User: How can a nanobody grip a surface where aromatic side chains lie among charges, amides and exposed backbone, all competing with water for partners? The target is a bacterial MPN domain-containing protein.

Target sequence: MQTLFNQITEVKLSYIPAKPDTKNRPTMTSSRQSFETLFNFWDMSQIAYRESFKVMLLNRANRVIGIMNVSEGGQAGTVADPKMILQSALLSHAASIILCHNHPSGNTRPSEADIKLTKKIKEGAGFLDINLLDHIILTPEGNYFSFADDGMI

Starting nanobody: AVQLQASGGGFVQPGGSLRLSCAASGFDFDFYLMGWFRQAPGKEREFVSAIQNGGDYAYYADSVKGRFTISRDNSKNTVYLQMNSLRAEDTATYYCARMTPPLGGKRFTTSDVEVWGQGTQVTVSS

Structure prediction before any mutation:
């Protein structure tokens, strides 16, 4: 009787673009443009009620690959799991990411938790050669704060 | 080149209905806020309606709430305006627009329009 591995789960990685070439997709060249794009994808029925956290995934040409929901119904940005954010970037073949969450209160000012999370993700992304370009805080009224504009990235 | 082609205007009696269509090309339609403005003779263009990229949230001017419904079909790069219970004051040229969100919670104005389409005439008369 030979000793062999029991059956094990096989893990396979593949990248299959959902759409052909992204040439007509917006290129992120400013915090204002990033805000406008992200705001258009926000669930407006919930934006004044609860926090949500998203990551925008960008290719090397700074064109949007996709926007991923990281957490829904969370009470603060600290609910966002850095593992999920970095997994989304790796699995989508992203060169860069932009973080975004909403403040239902209308206050654009980042919390201490927001600042700590941003630093953690920047450091982790850096080890994977993924650029954290910005973190956008948006409000139901269409106001925003950019970490990059404020020199906090 | 970005193009917005509006159609579906016409003559209708008060209380009637029309459906406007706007076919878009030259940009990734899925990523943009789309909307409608109108201009009555001798008046400035005014906001009518806008719809978020996913189609789940729509904005309406107070004068059209409950009567007009905006929708979009991202697979066809098309935005629609269903106009019901039409009134004489709805007579205007209707313009499709690619828009940005208004900053600071302000009402939508023409300054929120990046690209205008060709107008289509709607005439409501008994």

Advisor: It has to cover nonpolar groups while replacing the hydrogen bonds that polar ones lose. All structures and outcomes here are model predictions, so experiments might show otherwise. Numbering is sequential along each chain and follows no antibody scheme.

User: What happens with Phe27Leu in CDR1, plus Gln52Tyr and Asn53Met in CDR2?

Advisor: The candidate ranks far lower than the start, which remains the incumbent, the best design so far. Binder Gln52 originally hydrogen-bonds to the backbone of target Phe39, Asn40 and Trp42, while Asn53 rests against target Asn40 and Phe27 grazes target Asn24. Tyrosine probably cannot reproduce those amide bonds, but no reliable pose emerges to check.

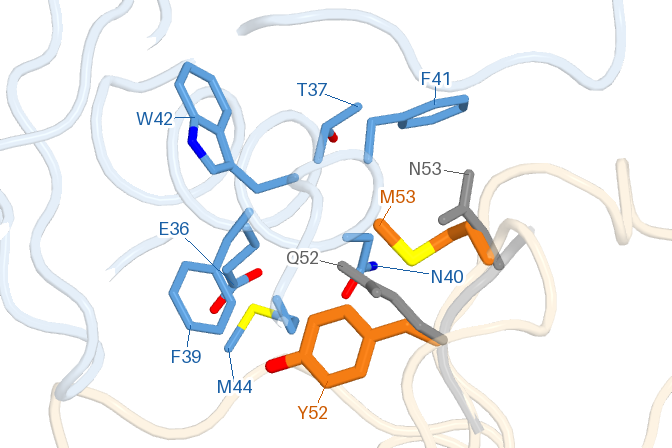
Gln52Tyr and Asn53Met are overlaid on the earlier pose near target Phe39, Asn40 and Trp42, with old side chains gray, new ones orange and target residues blue. In every panel, a dashed line is a polar contact in that particular model; the description keeps to bonds found in a majority of the models.

User: And Phe27His, Asn53Trp and Tyr57Val?

Advisor: These rank far lower too, with no dependable pose. Tryptophan may crowd target Asn40, and valine may fall short of target Met44, which binder Tyr57 covers.

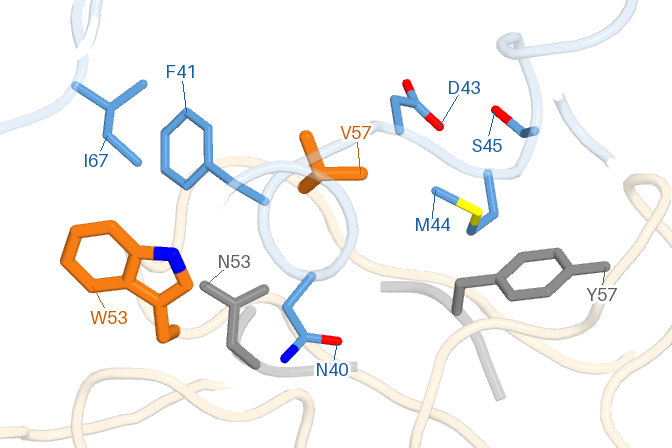
Asn53Trp and Tyr57Val appear near target Asn40, Phe41 and Met44.

User: What about Asp28Asn, Asn53Ser and Gly105Asp?

Advisor: The ranking is far lower and the placement uncertain. Asparagine lacks the charge behind Asp28's salt bridge to target Arg25, and serine shortens the side chain against target Asn40. In CDR3, Gly105 bonds to target Glu141 backbone to backbone, so an acid there could be repelled.

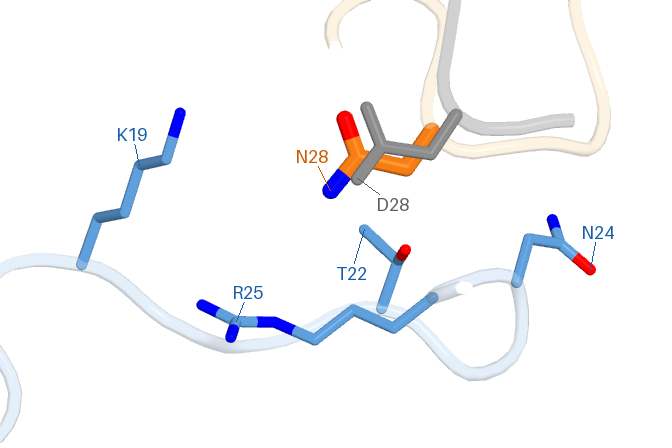
Asp28Asn appears near target Lys19, Asn24 and Arg25.

User: How does Pro101Phe fare in CDR3?

Advisor: It ranks higher and becomes the incumbent. Proline lies against target Glu36 and Phe39; phenylalanine covers target Phe39 and Asn40 and adds a backbone hydrogen bond to target Arg32. An aromatic ring and a freer backbone plausibly suit this helix. Binder Leu103 also reaches target Tyr144, and binder Glu114 no longer sits near the like charge of target Glu36.

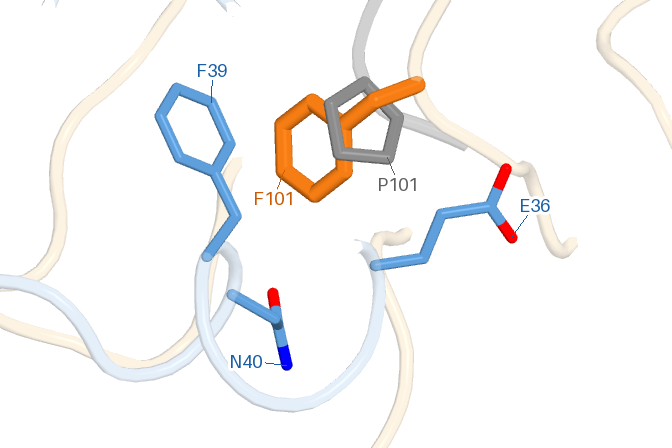
Pro101Phe is shown with target Glu36, Phe39 and Asn40.

User: What of Asp28Glu, Tyr32Ile and Tyr59Ala?

Advisor: This candidate ranks far lower and cannot be placed reliably. The incumbent's Asp28 pairs with target Lys19 and Arg25, a geometry a longer acid might upset. The tyrosines only brush the target, but their loss could matter too.

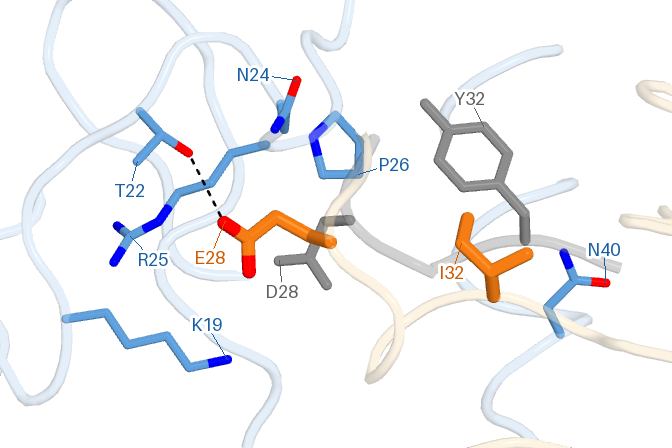
Asp28Glu and Tyr32Ile appear near target Lys19, Arg25 and Pro26.

User: And Asp30Glu in CDR1?

Advisor: It ranks about level, so the incumbent stays. A salt bridge to target Lys19 gives way to a backbone hydrogen bond with target Asn40, apparently an even trade.

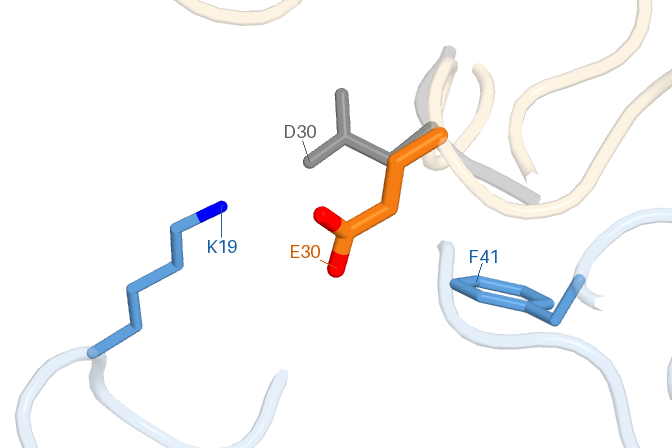
Asp30Glu is shown with target Lys19 and Phe41.

User: What do Tyr32Thr, Asn53Gly and Gly104Glu do?

Advisor: Together they rank higher, and all three carry forward. Gly53 keeps a backbone hydrogen bond to target Asn40 but gives up packing against target Phe41. Glu104 leans on target Asn143 while losing a backbone bond to target Gly142, and Thr32 only skims target Asn40. These contacts don't reveal which replacement helps.

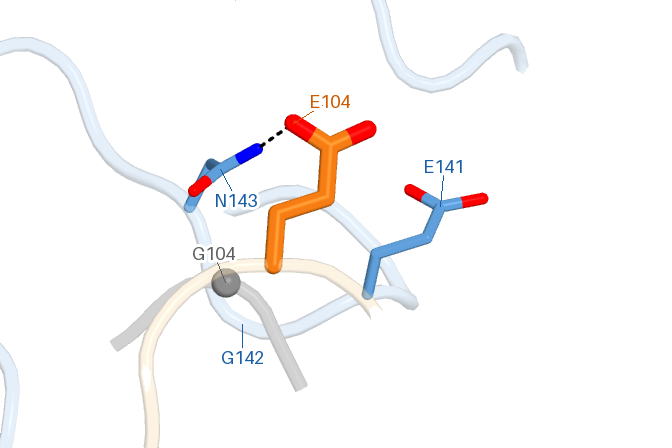
Gly104Glu appears beside target Glu141, Gly142 and Asn143.

User: What about Thr32Tyr alone?

Advisor: The rank hardly moves, and Thr32 stays. Tyrosine grazes target Asn24, Pro26 and Asn40. Binder Asp28 regains its salt bridge to target Arg25 while Phe27 loses a backbone bond to target Asn24, changes that may cancel.

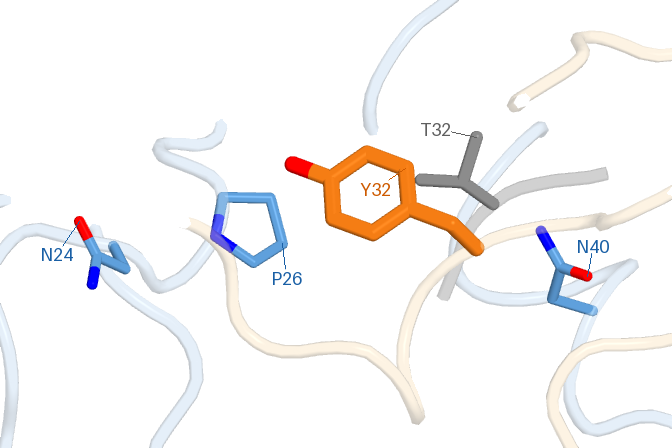
Thr32Tyr is shown with target Asn24, Pro26 and Asn40.

User: And Gly53Asn alone?

Advisor: That ranks far lower, without a trustworthy pose, so Gly53 stays. Glycine may let CDR2 bond to target Asn40 without crowding. Earlier designs accommodate asparagine, so the size of the penalty seems to depend on other residues.

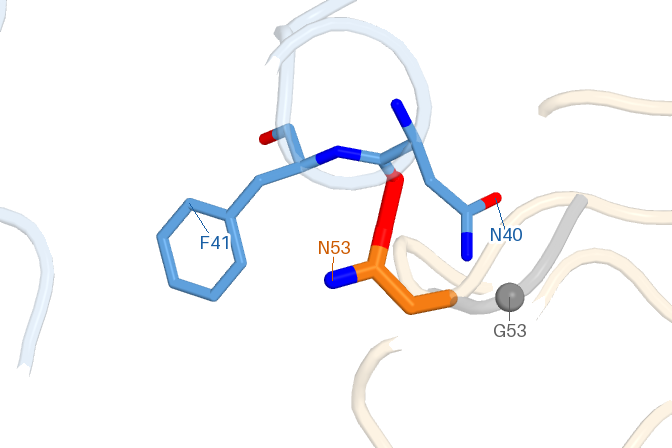
Gly53Asn appears beside target Asn40 and Phe41.

User: How about Glu104Gly?

Advisor: It ranks about the same, leaving the incumbent in place. Glycine loses the packing against target Asn143 but keeps the backbone bond to it and adds one to target Glu141. The glutamate side chain looks dispensable.

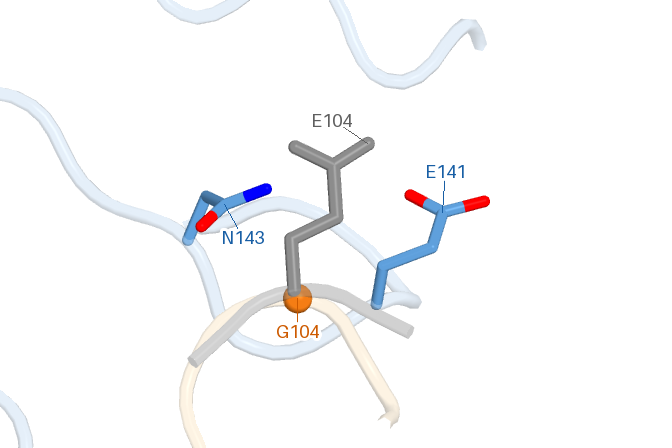
Glu104Gly is shown with target Glu141 and Asn143.

User: What if Thr32Tyr and Glu104Gly come with Asp112Asn?

Advisor: The combination ranks higher and takes over as incumbent. Tyr32 now rests on target Pro26, Gly104 keeps the bond to target Asn143, and binder Asp28 again pairs with target Arg25. Position 112 makes no steady target contact before or after. Since the other two replacements are neutral singly, removing its charge may help indirectly, but no candidate isolates that.

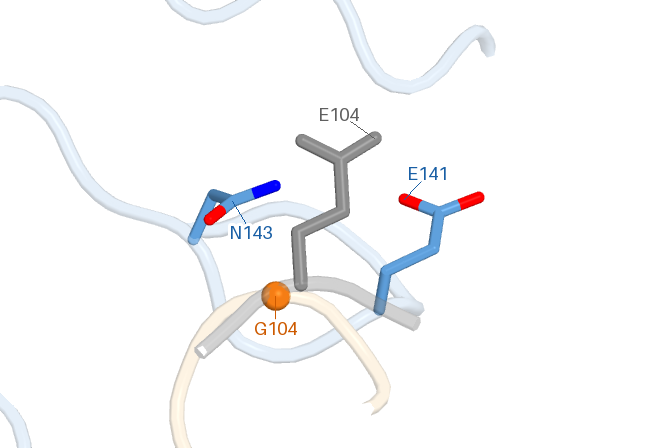
Glu104Gly appears in this combination near target Glu141 and Asn143.

User: And Gly54Ile, Thr100Asp and Pro102Ala?

Advisor: They rank far lower, with no convincing pose. Isoleucine could hinder Gly54's backbone bond to target Asn40, and aspartate puts negative charge where Thr100 meets target Glu36. Pro102 scarcely contacts target Gly142 but may shape CDR3.

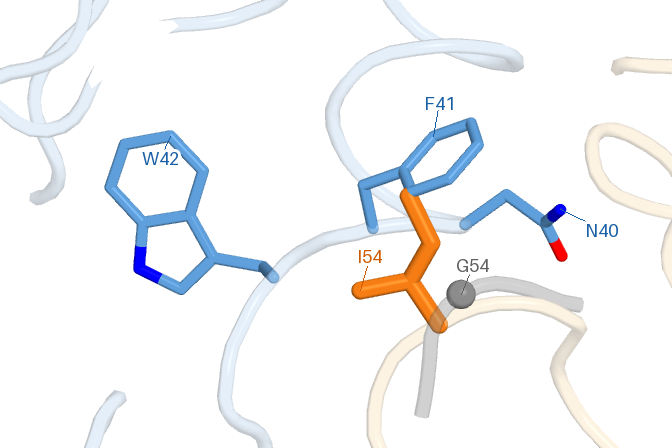
Gly54Ile is overlaid on the earlier pose near target Asn40, Phe41 and Trp42.

User: What about Gly53Asn, Gly54Ser and Phe101Val?

Advisor: Here too the rank is far lower. Asn53 adds packing against target Asn40 and Phe41, but position 54 loses its backbone bond. Val101 touches target Phe35 and Phe39, without phenylalanine's contacts to target Arg32, Glu36 and Asn40. Binder Asp30 and Leu33 also lose backbone bonds to target Asn40, suggesting a loosening across the loops.

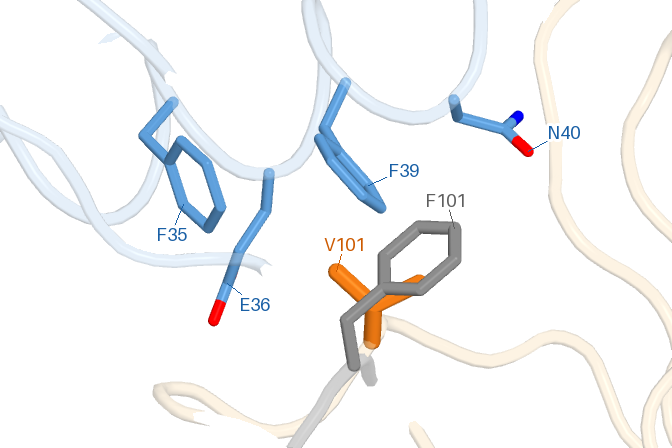
Phe101Val is shown with target Phe35, Glu36, Phe39 and Asn40.

User: How do Gly26Leu, Phe31Asp and Tyr32Pro fare in CDR1?

Advisor: The candidate ranks far lower and has no clear placement. The incumbent's Phe31 nestles among target Arg25, Pro26, Thr37, Phe41 and Val64, where burying an acid is probably costly. Proline removes Tyr32's ring from target Pro26, and either it or Leu26 could distort the binder loop.

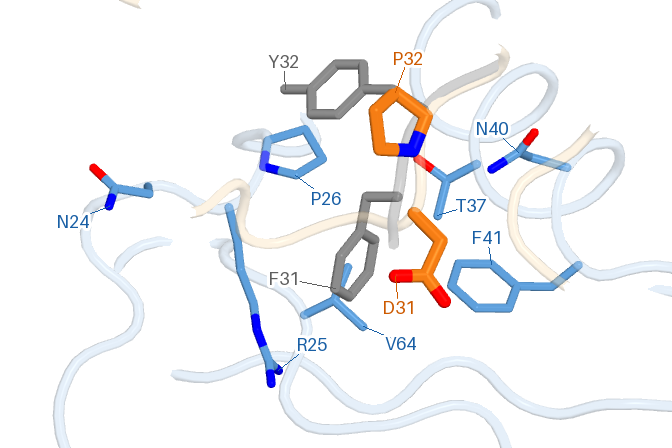
Phe31Asp and Tyr32Pro are overlaid on the earlier pose near target Pro26, Phe41 and Val64.

User: And Phe101Ile by itself?

Advisor: It ranks far lower. Isoleucine keeps the backbone bond to target Arg32 and touches target Phe35 and Phe39, but leaves target Glu36 and Asn40. Binder Asp30 and Leu33 again lose their bonds to target Asn40. Hydrophobicity alone seems insufficient: the flat ring may support that network as a branched chain cannot.

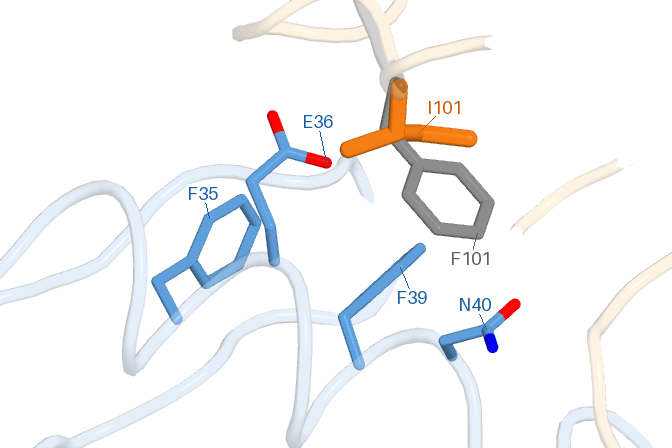
Phe101Ile appears near target Phe35, Glu36, Phe39 and Asn40.

User: What of Gly54Ser, Asp56Ser and Glu114Asp?

Advisor: They roughly tie with the incumbent and are not kept. Ser54 retains the backbone bond to target Asn40 and touches target Phe41, though binder Asp30 loses its bond to target Asn40. Positions 56 and 114 make no steady contact either way. Serine thus seems tolerable at 54 when Gly53 and Phe101 remain.

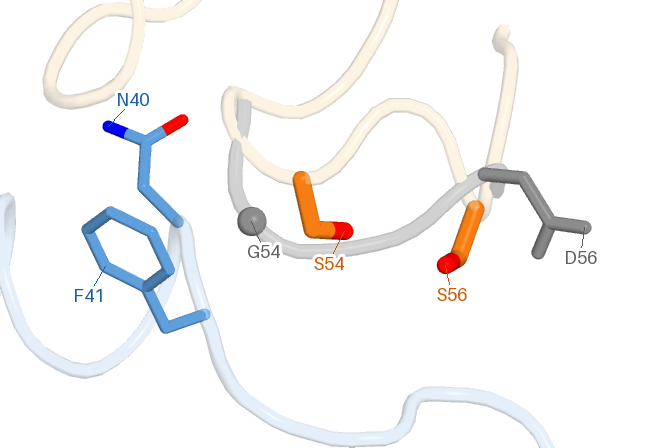
Gly54Ser and Asp56Ser are shown with target Asn40 and Phe41.

User: What happens with Gln52Trp, Thr100Tyr and Leu103Trp?

Advisor: The rank is far lower, with the pose unresolved. Gln52's hydrogen-bonding amide is gone, and large rings may not fit where Thr100 meets target Glu36 or where Leu103 lies against target Arg32, Phe35 and Tyr144.

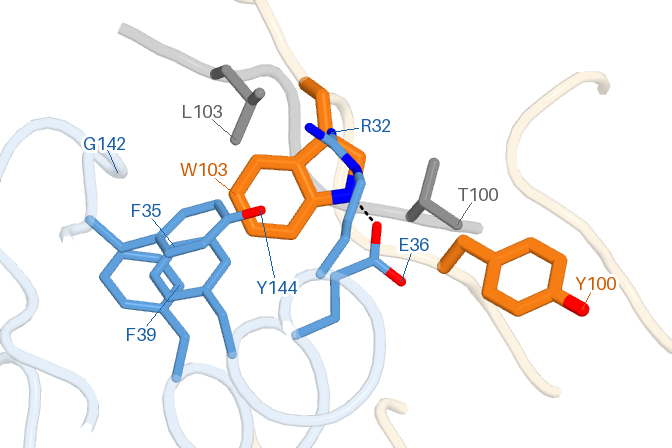
Leu103Trp and Thr100Tyr appear near target Arg32, Phe35, Glu36 and Tyr144.

User: And Phe31Leu, Thr100Asn and Gly104Tyr?

Advisor: This set ranks far lower and yields no reliable pose. Leucine may underfill Phe31's site, asparagine may fit target Glu36 less well than threonine, and tyrosine could disturb the backbone bond to target Asn143. Their effects cannot be separated.

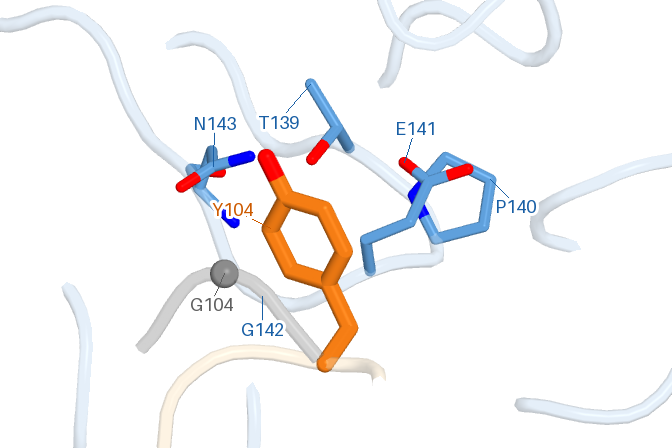
Gly104Tyr is overlaid on the earlier pose near target Glu141, Gly142 and Asn143.

User: Which design ranks highest overall?

Advisor: The incumbent carrying Asn53Gly, Pro101Phe and Asp112Asn. It ranks far higher than the start, and its interface is predicted with confidence.

Final sequence: AVQLQASGGGFVQPGGSLRLSCAASGFDFDFYLMGWFRQAPGKEREFVSAIQGGGDYAYYADSVKGRFTISRDNSKNTVYLQMNSLRAEDTATYYCARMTFPLGGKRFTTSNVEVWGQGTQVTVSS

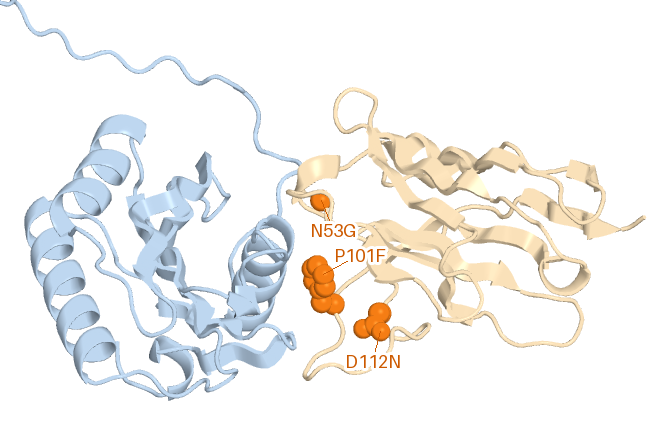
The whole complex shows the target in pale blue and the binder in pale orange, with side chains that differ from the start as orange spheres.

User: So what does this target want from a binder?

Advisor: The predictions favor surrounding target Asn40 with backbone hydrogen bonds from CDR1 and CDR2, plus the amide of binder Gln52. Single replacements give the clearest support to glycine at binder position 53 and phenylalanine at 101, whose ring lies along target Glu36, Phe39 and Asn40.

Contacts and grouped replacements suggest, less firmly, keeping binder Asp28 for target Lys19 and Arg25, aromatic rings at 31 and 57, threonine at 100, leucine at 103 and glycine at 105. Glycine and glutamate both serve at 104.

The predictions disfavor branched aliphatic side chains at binder position 101 and, more tentatively, added bulk at 52 to 54 or acids at 31, 100 and 105.